# A nanobody against a ricin B lectin domain from Pisolithus

The target was a ricin B lectin domain-containing protein from the fungus Pisolithus, and the sequence used may be only one domain of it.

Target sequence: MAITPGKYRIATALNRERSIGVDPRTNDAHKRVIVVPEDFPIQASLWRVDSTEADGVYLLSVLGADAVDTDAKVFANYGVDSQKWRIGTNSHPDGYFIRRVDNNLTWFLPETTDFTQVELKEHQIGIGKNFLFHFEPLVGDE

The binder was a 114-residue nanobody, numbered here sequentially along its chain.

Starting sequence: QVQLQESGGGLVQAGGSLRLSCAASGSVLSNNPAGWYRQAPGKQREFVAISVEDFTNYAGSVKGRFTISRDNAKNTVYLQMNSLEPEDTAVYYCNVNYNRRNYWGQGTQVTVSA

Co-folded model of the target and the binder:
Amino acid sequence: MAITPGKYRIATALNRERSIGVDPRTNDAHKRVIVVPEDFPIQASLWRVDSTEADGVYLLSVLGADAVDTDAKVFANYGVDSQKWRIGTNSHPDGYFIRRVDNNLTWFLPETTDFTQVELKEHQIGIGKNFLFHFEPLVGDE
Amino acid sequence: QVQLQESGGGLVQAGGSLRLSCAASGSVLSNNPAGWYRQAPGKQREFVAISVEDFTNYAGSVKGRFTISRDNAKNTVYLQMNSLEPEDTAVYYCNVNYNRRNYWGQGTQVTVSA
């Protein structure tokens, strides 16, 4: 199912109560995309999803920083061009995969401990919940 | 067309202060990410400071000495630089993210003499 462009909370399929986002307190333009502690401000895990010309391909940003990957880890960076991500379900009931458009490297969360960074791994056989995320829409501009 | 124009650079002695300004065309600042980067000769451009919504972030090397602020009514972002050191010598670039594209000014030179 296609994702409607808009604002979302992204949660891990490993534990839907755990949000994915950034640490707003860090002093750099390269913010790690992590499991966010529950006491962080909502802006730390408020994602913007924008469509592209290609179906199933989107741009992702959080706190105004664009989601990109470096060395098989996901970051949210200021001052960079947006990176495209393929987002889909393959009819999987447990959520969406988030994948590079040019290969099979897919967002992977090894565990749900606070500050655990989202990685990229090749998604091969069977879709485990480590590769899946829920996109929970935020209604209106609140 | 987004256009950014920096001003306020110059030569200053160590320990001195400068205030940089970046005037953006139209109303592109709003609550969009806006910030400052710098590039010394022979080095890569490095992050200095960014303002986004109600959050500010600084490079560790300038935290406590530099302050970013913005005036959305004037569509301008500022960098107050105090306690300047020779290592702060660089061309300083304004950056604004608008409609998911990054726009850069032409830069203003800051030179800190010992």

The site lay largely on target loops, including Pro24, Thr26 to Ala29, Leu63, Gly64 and Tyr78 to Ser82, with neighboring strands supplying Lys7, Lys31, Arg48, Leu59 and Asp66. Every structure was modeled, and every verdict on binding is a prediction from those models, not a measurement. Each variant was made from the incumbent, the best design up to that point, and compared with it.

## CDR2 beside Pro24 and Leu63

With F55I introduced, the predicted affinity of the binder for the target fell sharply. The binder's Phe55 had rested against target Pro24, Pro41, Gln43 and Leu63, but the variant could not be placed reliably. A short, branched side chain probably could not cover the same surface as a flat ring.

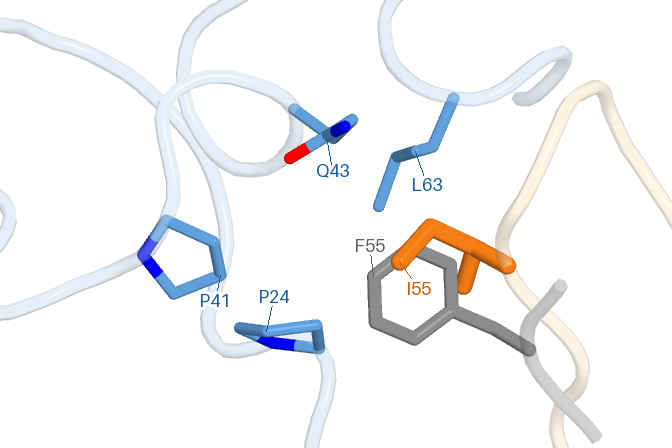
F55I near target Pro24, Pro41, Gln43 and Leu63, with the old side chain gray, the new one orange and target residues blue. In every panel, a dashed line is a polar contact in that particular model; the text follows the consensus of the predictions, so the two can differ.

Relative to the incumbent, F55L was predicted to bind far worse, and it too lacked a dependable model of the complex. Leucine is hydrophobic like phenylalanine and branches farther out than isoleucine, so hydrophobicity alone seemed insufficient for this patch.

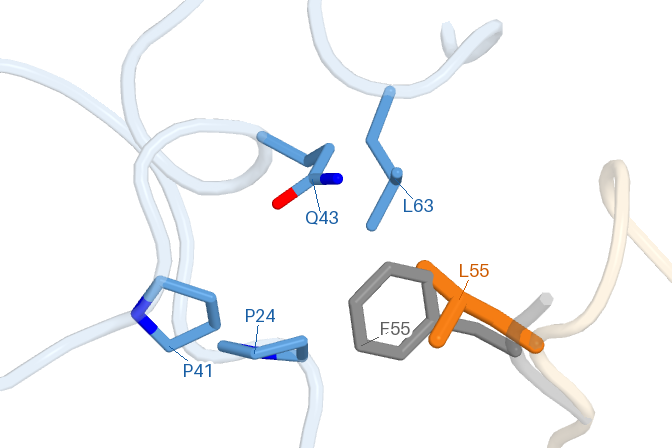
F55L laid onto the earlier pose, near target Pro24, Pro41, Gln43 and Leu63.

## CDR3 near Asp66 and CDR2 near Lys31

Against the target, the R100K form was predicted to perform far worse than the incumbent. In CDR3, Arg100 had formed salt bridges with target Asp50 and Asp66, hydrogen-bonded to Ser61 and leaned on Leu59. Lysine kept the charge but yielded no trustworthy pose, perhaps because its single amino group could not reproduce that network.

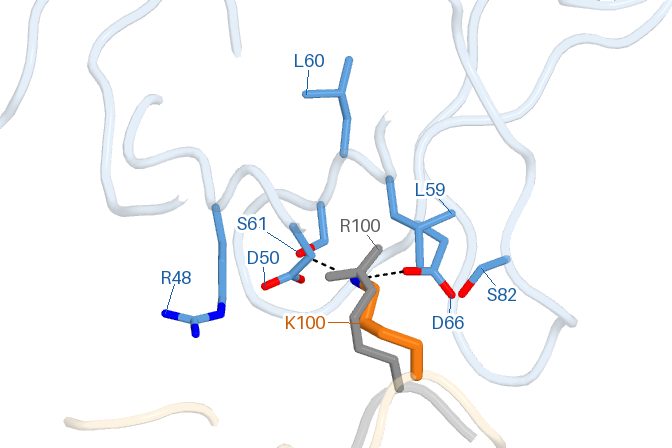
R100K among target Arg48, Asp50, Leu59, Ser61, Asp66 and Ser82.

N97P lowered the predicted affinity steeply and left the binding mode unresolved. The binder's Asn97 had only grazed target Asp66, too little contact to explain the loss. Proline removes a backbone hydrogen-bond donor and restricts the chain, so it may have distorted the base of CDR3.

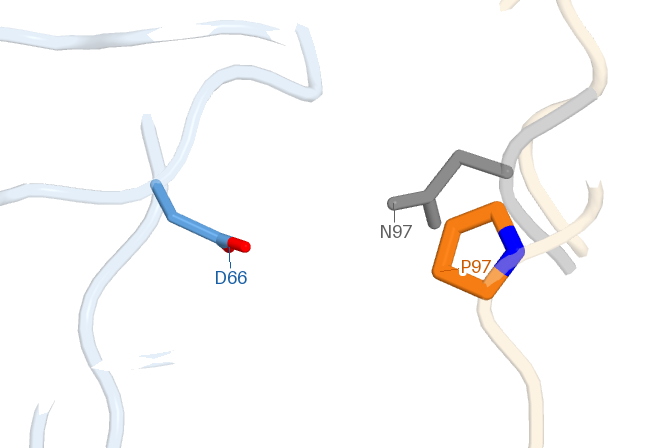
N97P beside target Asp66.

Compared with the incumbent, R100E was expected to bind far more weakly, with no credible placement on the target. The edit put a negative charge where the binder's arginine had paired with target Asp50 and Asp66, making repulsion a plausible cause.

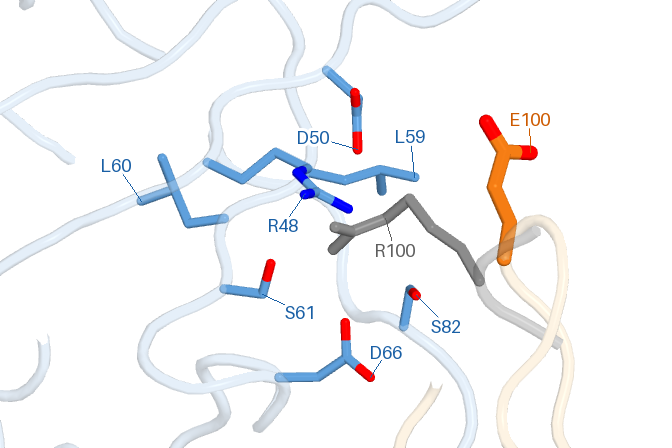
R100E laid onto the earlier pose, near target Arg48, Asp50, Leu59, Ser61 and Asp66.

The N57L form fared far worse than the incumbent in the prediction. Asn57, in CDR2, had hydrogen-bonded to target Lys31, which a leucine side chain cannot do. The starting design may have relied on that bond, although the variant's pose was too uncertain to tell.

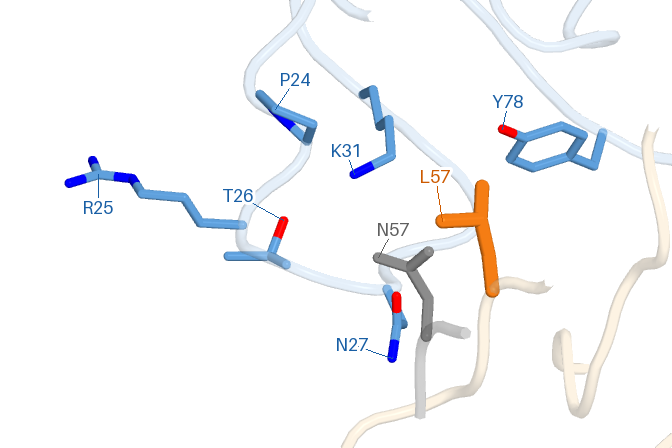
N57L near target Pro24, Thr26, Asn27, Lys31 and Tyr78.

With R100A introduced, predicted affinity fell. Alanine still touched target Asp50, but the arginine's salt bridges and hydrogen bond were gone and the binder shifted. Its Tyr37 met target Val80, its Phe47 left Asp28 and reached Tyr78, and its Asn57 lost the bond to Lys31. The new contacts apparently did not repay the losses.

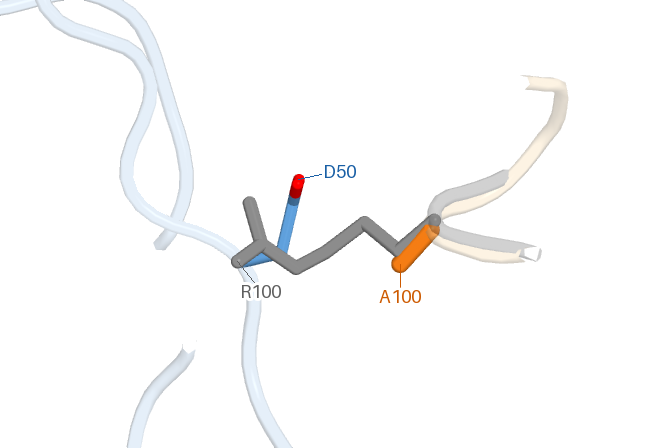
R100A beside target Asp50, with the old binder laid onto the new pose.

Relative to the incumbent, N97F was predicted to bind far worse, and no convincing complex emerged. A bulky ring replaced the small amide that had brushed target Asp66. Taken with the proline variant, this suggested that binder position 97 tolerated neither bulk nor a constrained backbone, though the contacts could not confirm it.

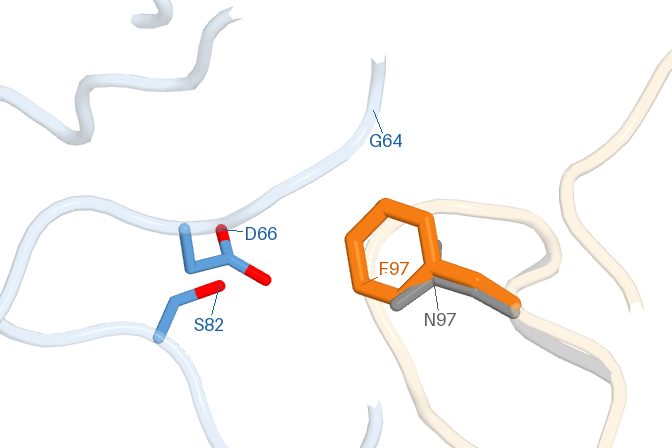
N97F laid onto the earlier pose, near target Gly64, Asp66 and Ser82.

## CDR1 and CDR2 around Tyr78

Against the target, the P33D form was predicted to perform worse than the incumbent. Pro33, in CDR1, had lain against target Gly64 and Tyr78. Aspartate instead formed a salt bridge with target Arg48, and the binder moved, losing contacts with target Asp28, Pro41 and Lys31 while gaining others at Tyr78 and Val80. The ion pair seemed not to be worth that rearrangement.

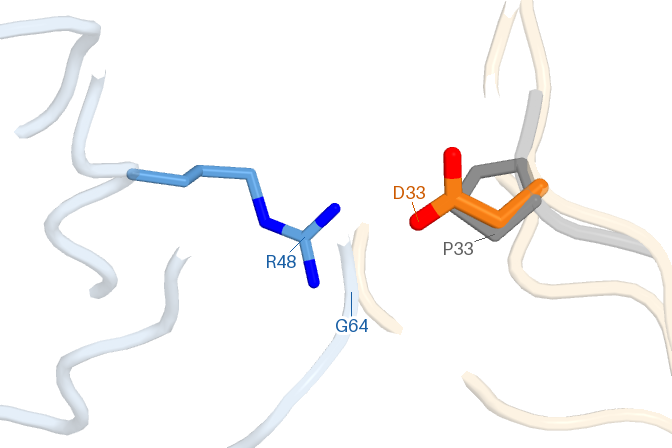
P33D near target Arg48 and Gly64, with the old binder laid onto the new pose.

N57R caused a large drop in predicted affinity, and the variant found no reliable pose. The binder's hydrogen-bond partner for target Lys31 had become a long cation, which would probably crowd and repel the lysine.

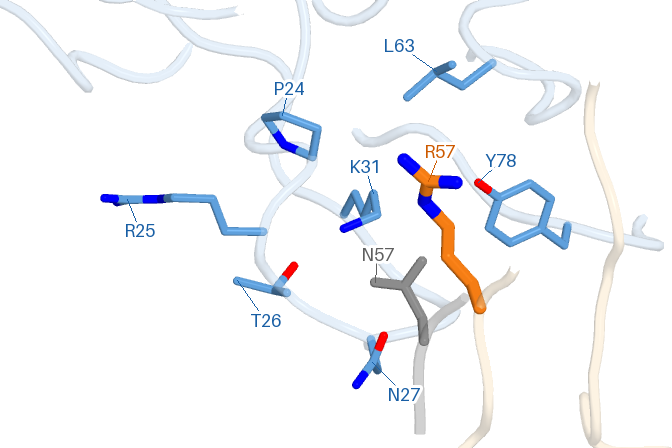
N57R near target Pro24, Thr26, Asn27, Lys31, Leu63 and Tyr78.

Compared with the incumbent, P33T was expected to bind better. Threonine kept proline's contact with target Tyr78, though not with Gly64. Elsewhere, binder Ile50 reached target Ala29, binder Glu53 took over from Phe55 against target Leu63, and the backbone of binder Tyr58 hydrogen-bonded to target Asn27. A small, uncharged residue less rigid than proline may have let the loops settle more closely. This variant became the incumbent.

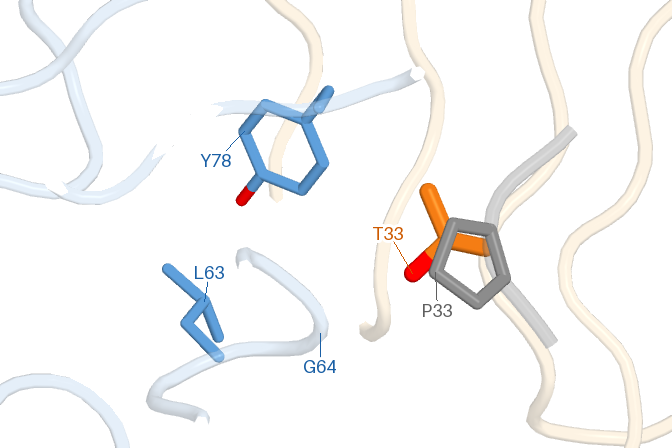
P33T near target Leu63, Gly64 and Tyr78.

Made on the Thr33 background, the N57L form was predicted to be on a par with the incumbent. Here the binder's Asn57 had hydrogen-bonded to target Lys31 and the backbones of Pro24 and Thr26, whereas leucine only skimmed the area. New contacts may have compensated, with binder Val52 on target Tyr78, Phe55 back on Leu63 and the Arg100 backbone bonded to Ser82. An edit that had been very costly before was now tolerated, but it was not kept.

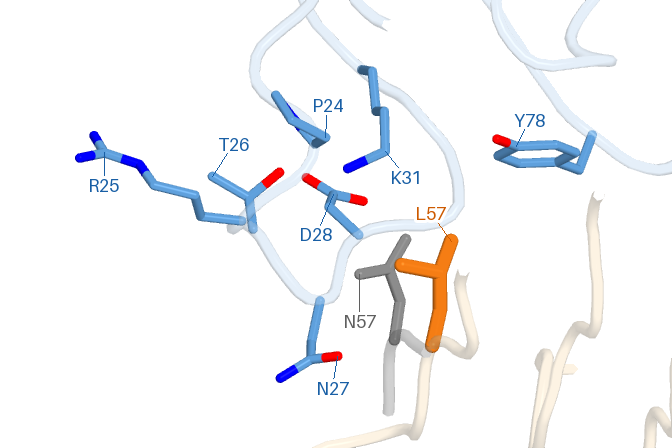
N57L near target Pro24, Thr26, Asn27, Asp28, Lys31 and Tyr78.

## CDR3 beside Ser82

With R100G introduced, the predicted affinity rose. The binder's Arg100 had still bridged target Asp50 and Asp66, but it had also sat close to the like charge of target Arg48. Glycine gave up the side-chain network and made a backbone-to-backbone hydrogen bond with target Ser82. Further hydrogen bonds linked the backbone of binder Asn31 to target Arg48, and binder Thr33 and Tyr37 to the backbones of target Gly64 and Gly79, while some packing on target Tyr78, Ala29 and Leu63 was lost.

The salt bridges were therefore dispensable in this design. Since alanine had also removed the charge yet done worse, glycine's flexibility may have mattered, although alanine was tried only before P33T. The variant, carrying P33T and R100G, became the incumbent.

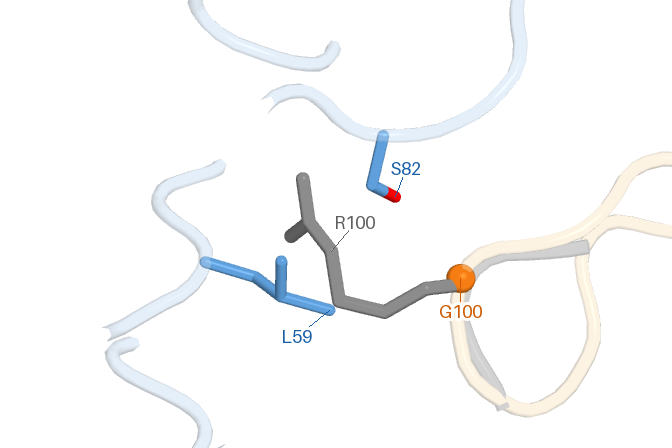
R100G near target Leu59 and Ser82, with the old binder laid onto the new pose.

## CDR2 along Leu63 and Gly64

Relative to the incumbent, V52Y was predicted to bind better. Tyrosine lay against the same target residues as valine had, Leu63 and Gly64, and binder Thr33 regained its contact with target Tyr78. Glycine leaves the backbone exposed, and a broad ring probably covered that flat surface more fully. V52Y joined the two earlier edits in the incumbent.

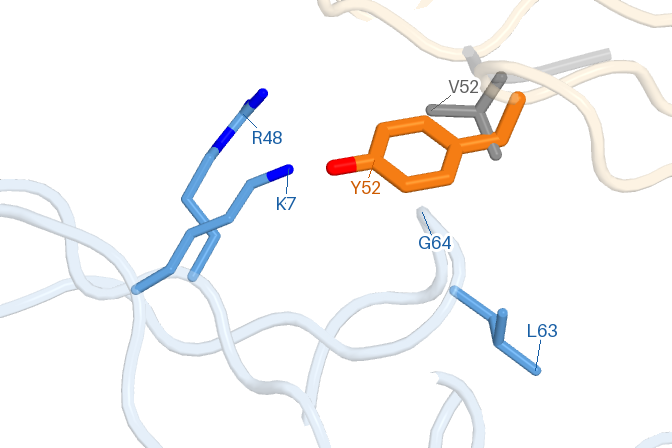
V52Y near target Lys7, Arg48, Leu63 and Gly64.

Against the target, the F55Y form was predicted to perform about as well as the incumbent. The binder's ring stayed on target Pro24 and Leu63, and tyrosine added hydrogen bonds to target Lys31 and the Pro24 backbone. These may only have offset the cost of stripping water from the hydroxyl. Phe55 was retained.

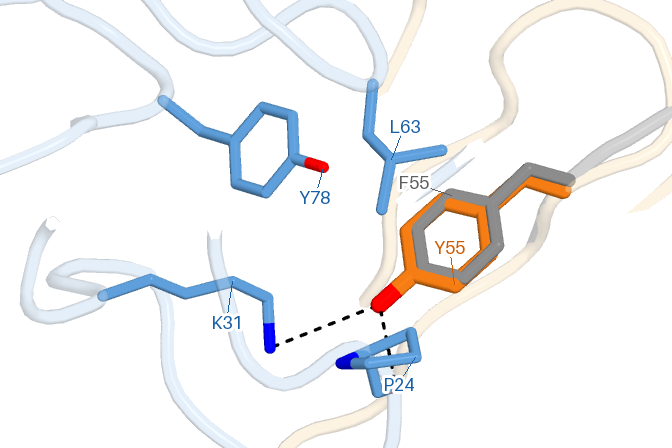
F55Y near target Pro24, Lys31, Leu63 and Tyr78.

F55N reduced the predicted affinity. Asparagine hydrogen-bonded to target Tyr78 and the Leu63 backbone and still touched Leu63, but it lost the ring's contact with target Pro24. As with isoleucine and leucine, the missing aromatic surface was the likely cause, and the edit was dropped.

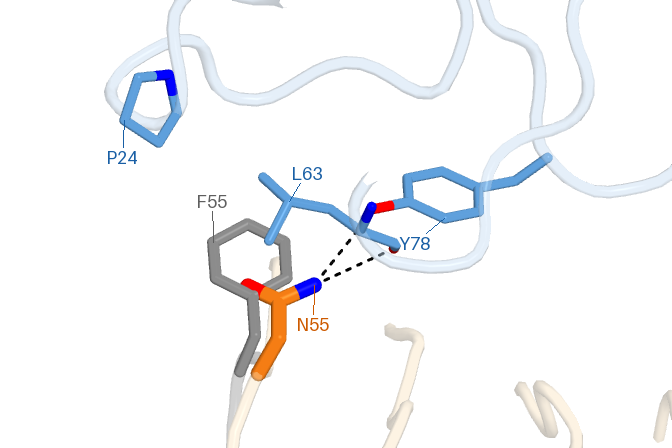
F55N near target Pro24, Leu63 and Tyr78.

## The interface as a whole

The best design combined P33T, V52Y and R100G. It was predicted to bind far better than the starting nanobody, and its interface was modeled with confidence.

Final sequence: QVQLQESGGGLVQAGGSLRLSCAASGSVLSNNTAGWYRQAPGKQREFVAISYEDFTNYAGSVKGRFTISRDNAKNTVYLQMNSLEPEDTAVYYCNVNYNGRNYWGQGTQVTVSA

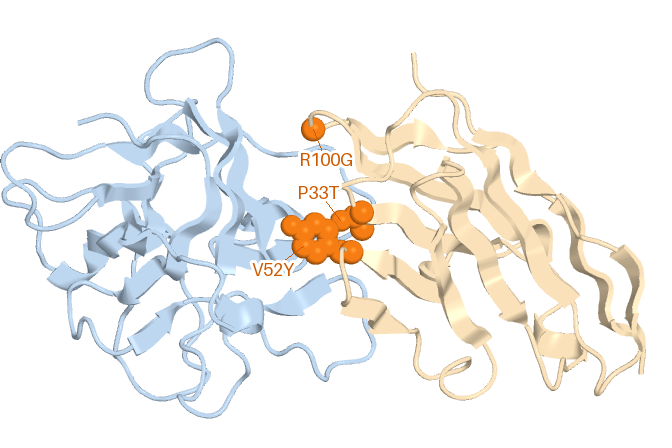
The final complex, with the target pale blue, the binder pale orange and the side chains that differ from the start as orange spheres.

The predictions favored aromatic rings in CDR2: tyrosine at binder position 52 over target Leu63 and Gly64, and phenylalanine or tyrosine at 55 against target Pro24 and Leu63. They favored small, neutral threonine at 33, bonded to the target's Gly64 backbone and touching Tyr78. Alongside it they favored glycine at 100, whose backbone paired with target Ser82. Asparagine was the best residue tried at 97, where it finally bonded to target Asp66, and the safest at 57, near the target's Thr26 backbone.

Untested binder positions supported these. Phe47 lay on target Asp28 and Ala29, Ile50 lay on Tyr78, Glu53 paired with Lys7, and Tyr37 and Asn102 bonded to the target stretch from Gly79 to Asp81.

The predictions disfavored non-aromatic residues at binder position 55, aspartate at 33, arginine at 57, and proline or phenylalanine at 97. Lysine, glutamate and alanine at 100 were also disfavored, at least in the starting design. Overall, the modeled site rewarded aromatic packing and hydrogen bonds to its loop backbones, while an added salt bridge or side-chain hydrogen bond was no guarantee of improvement.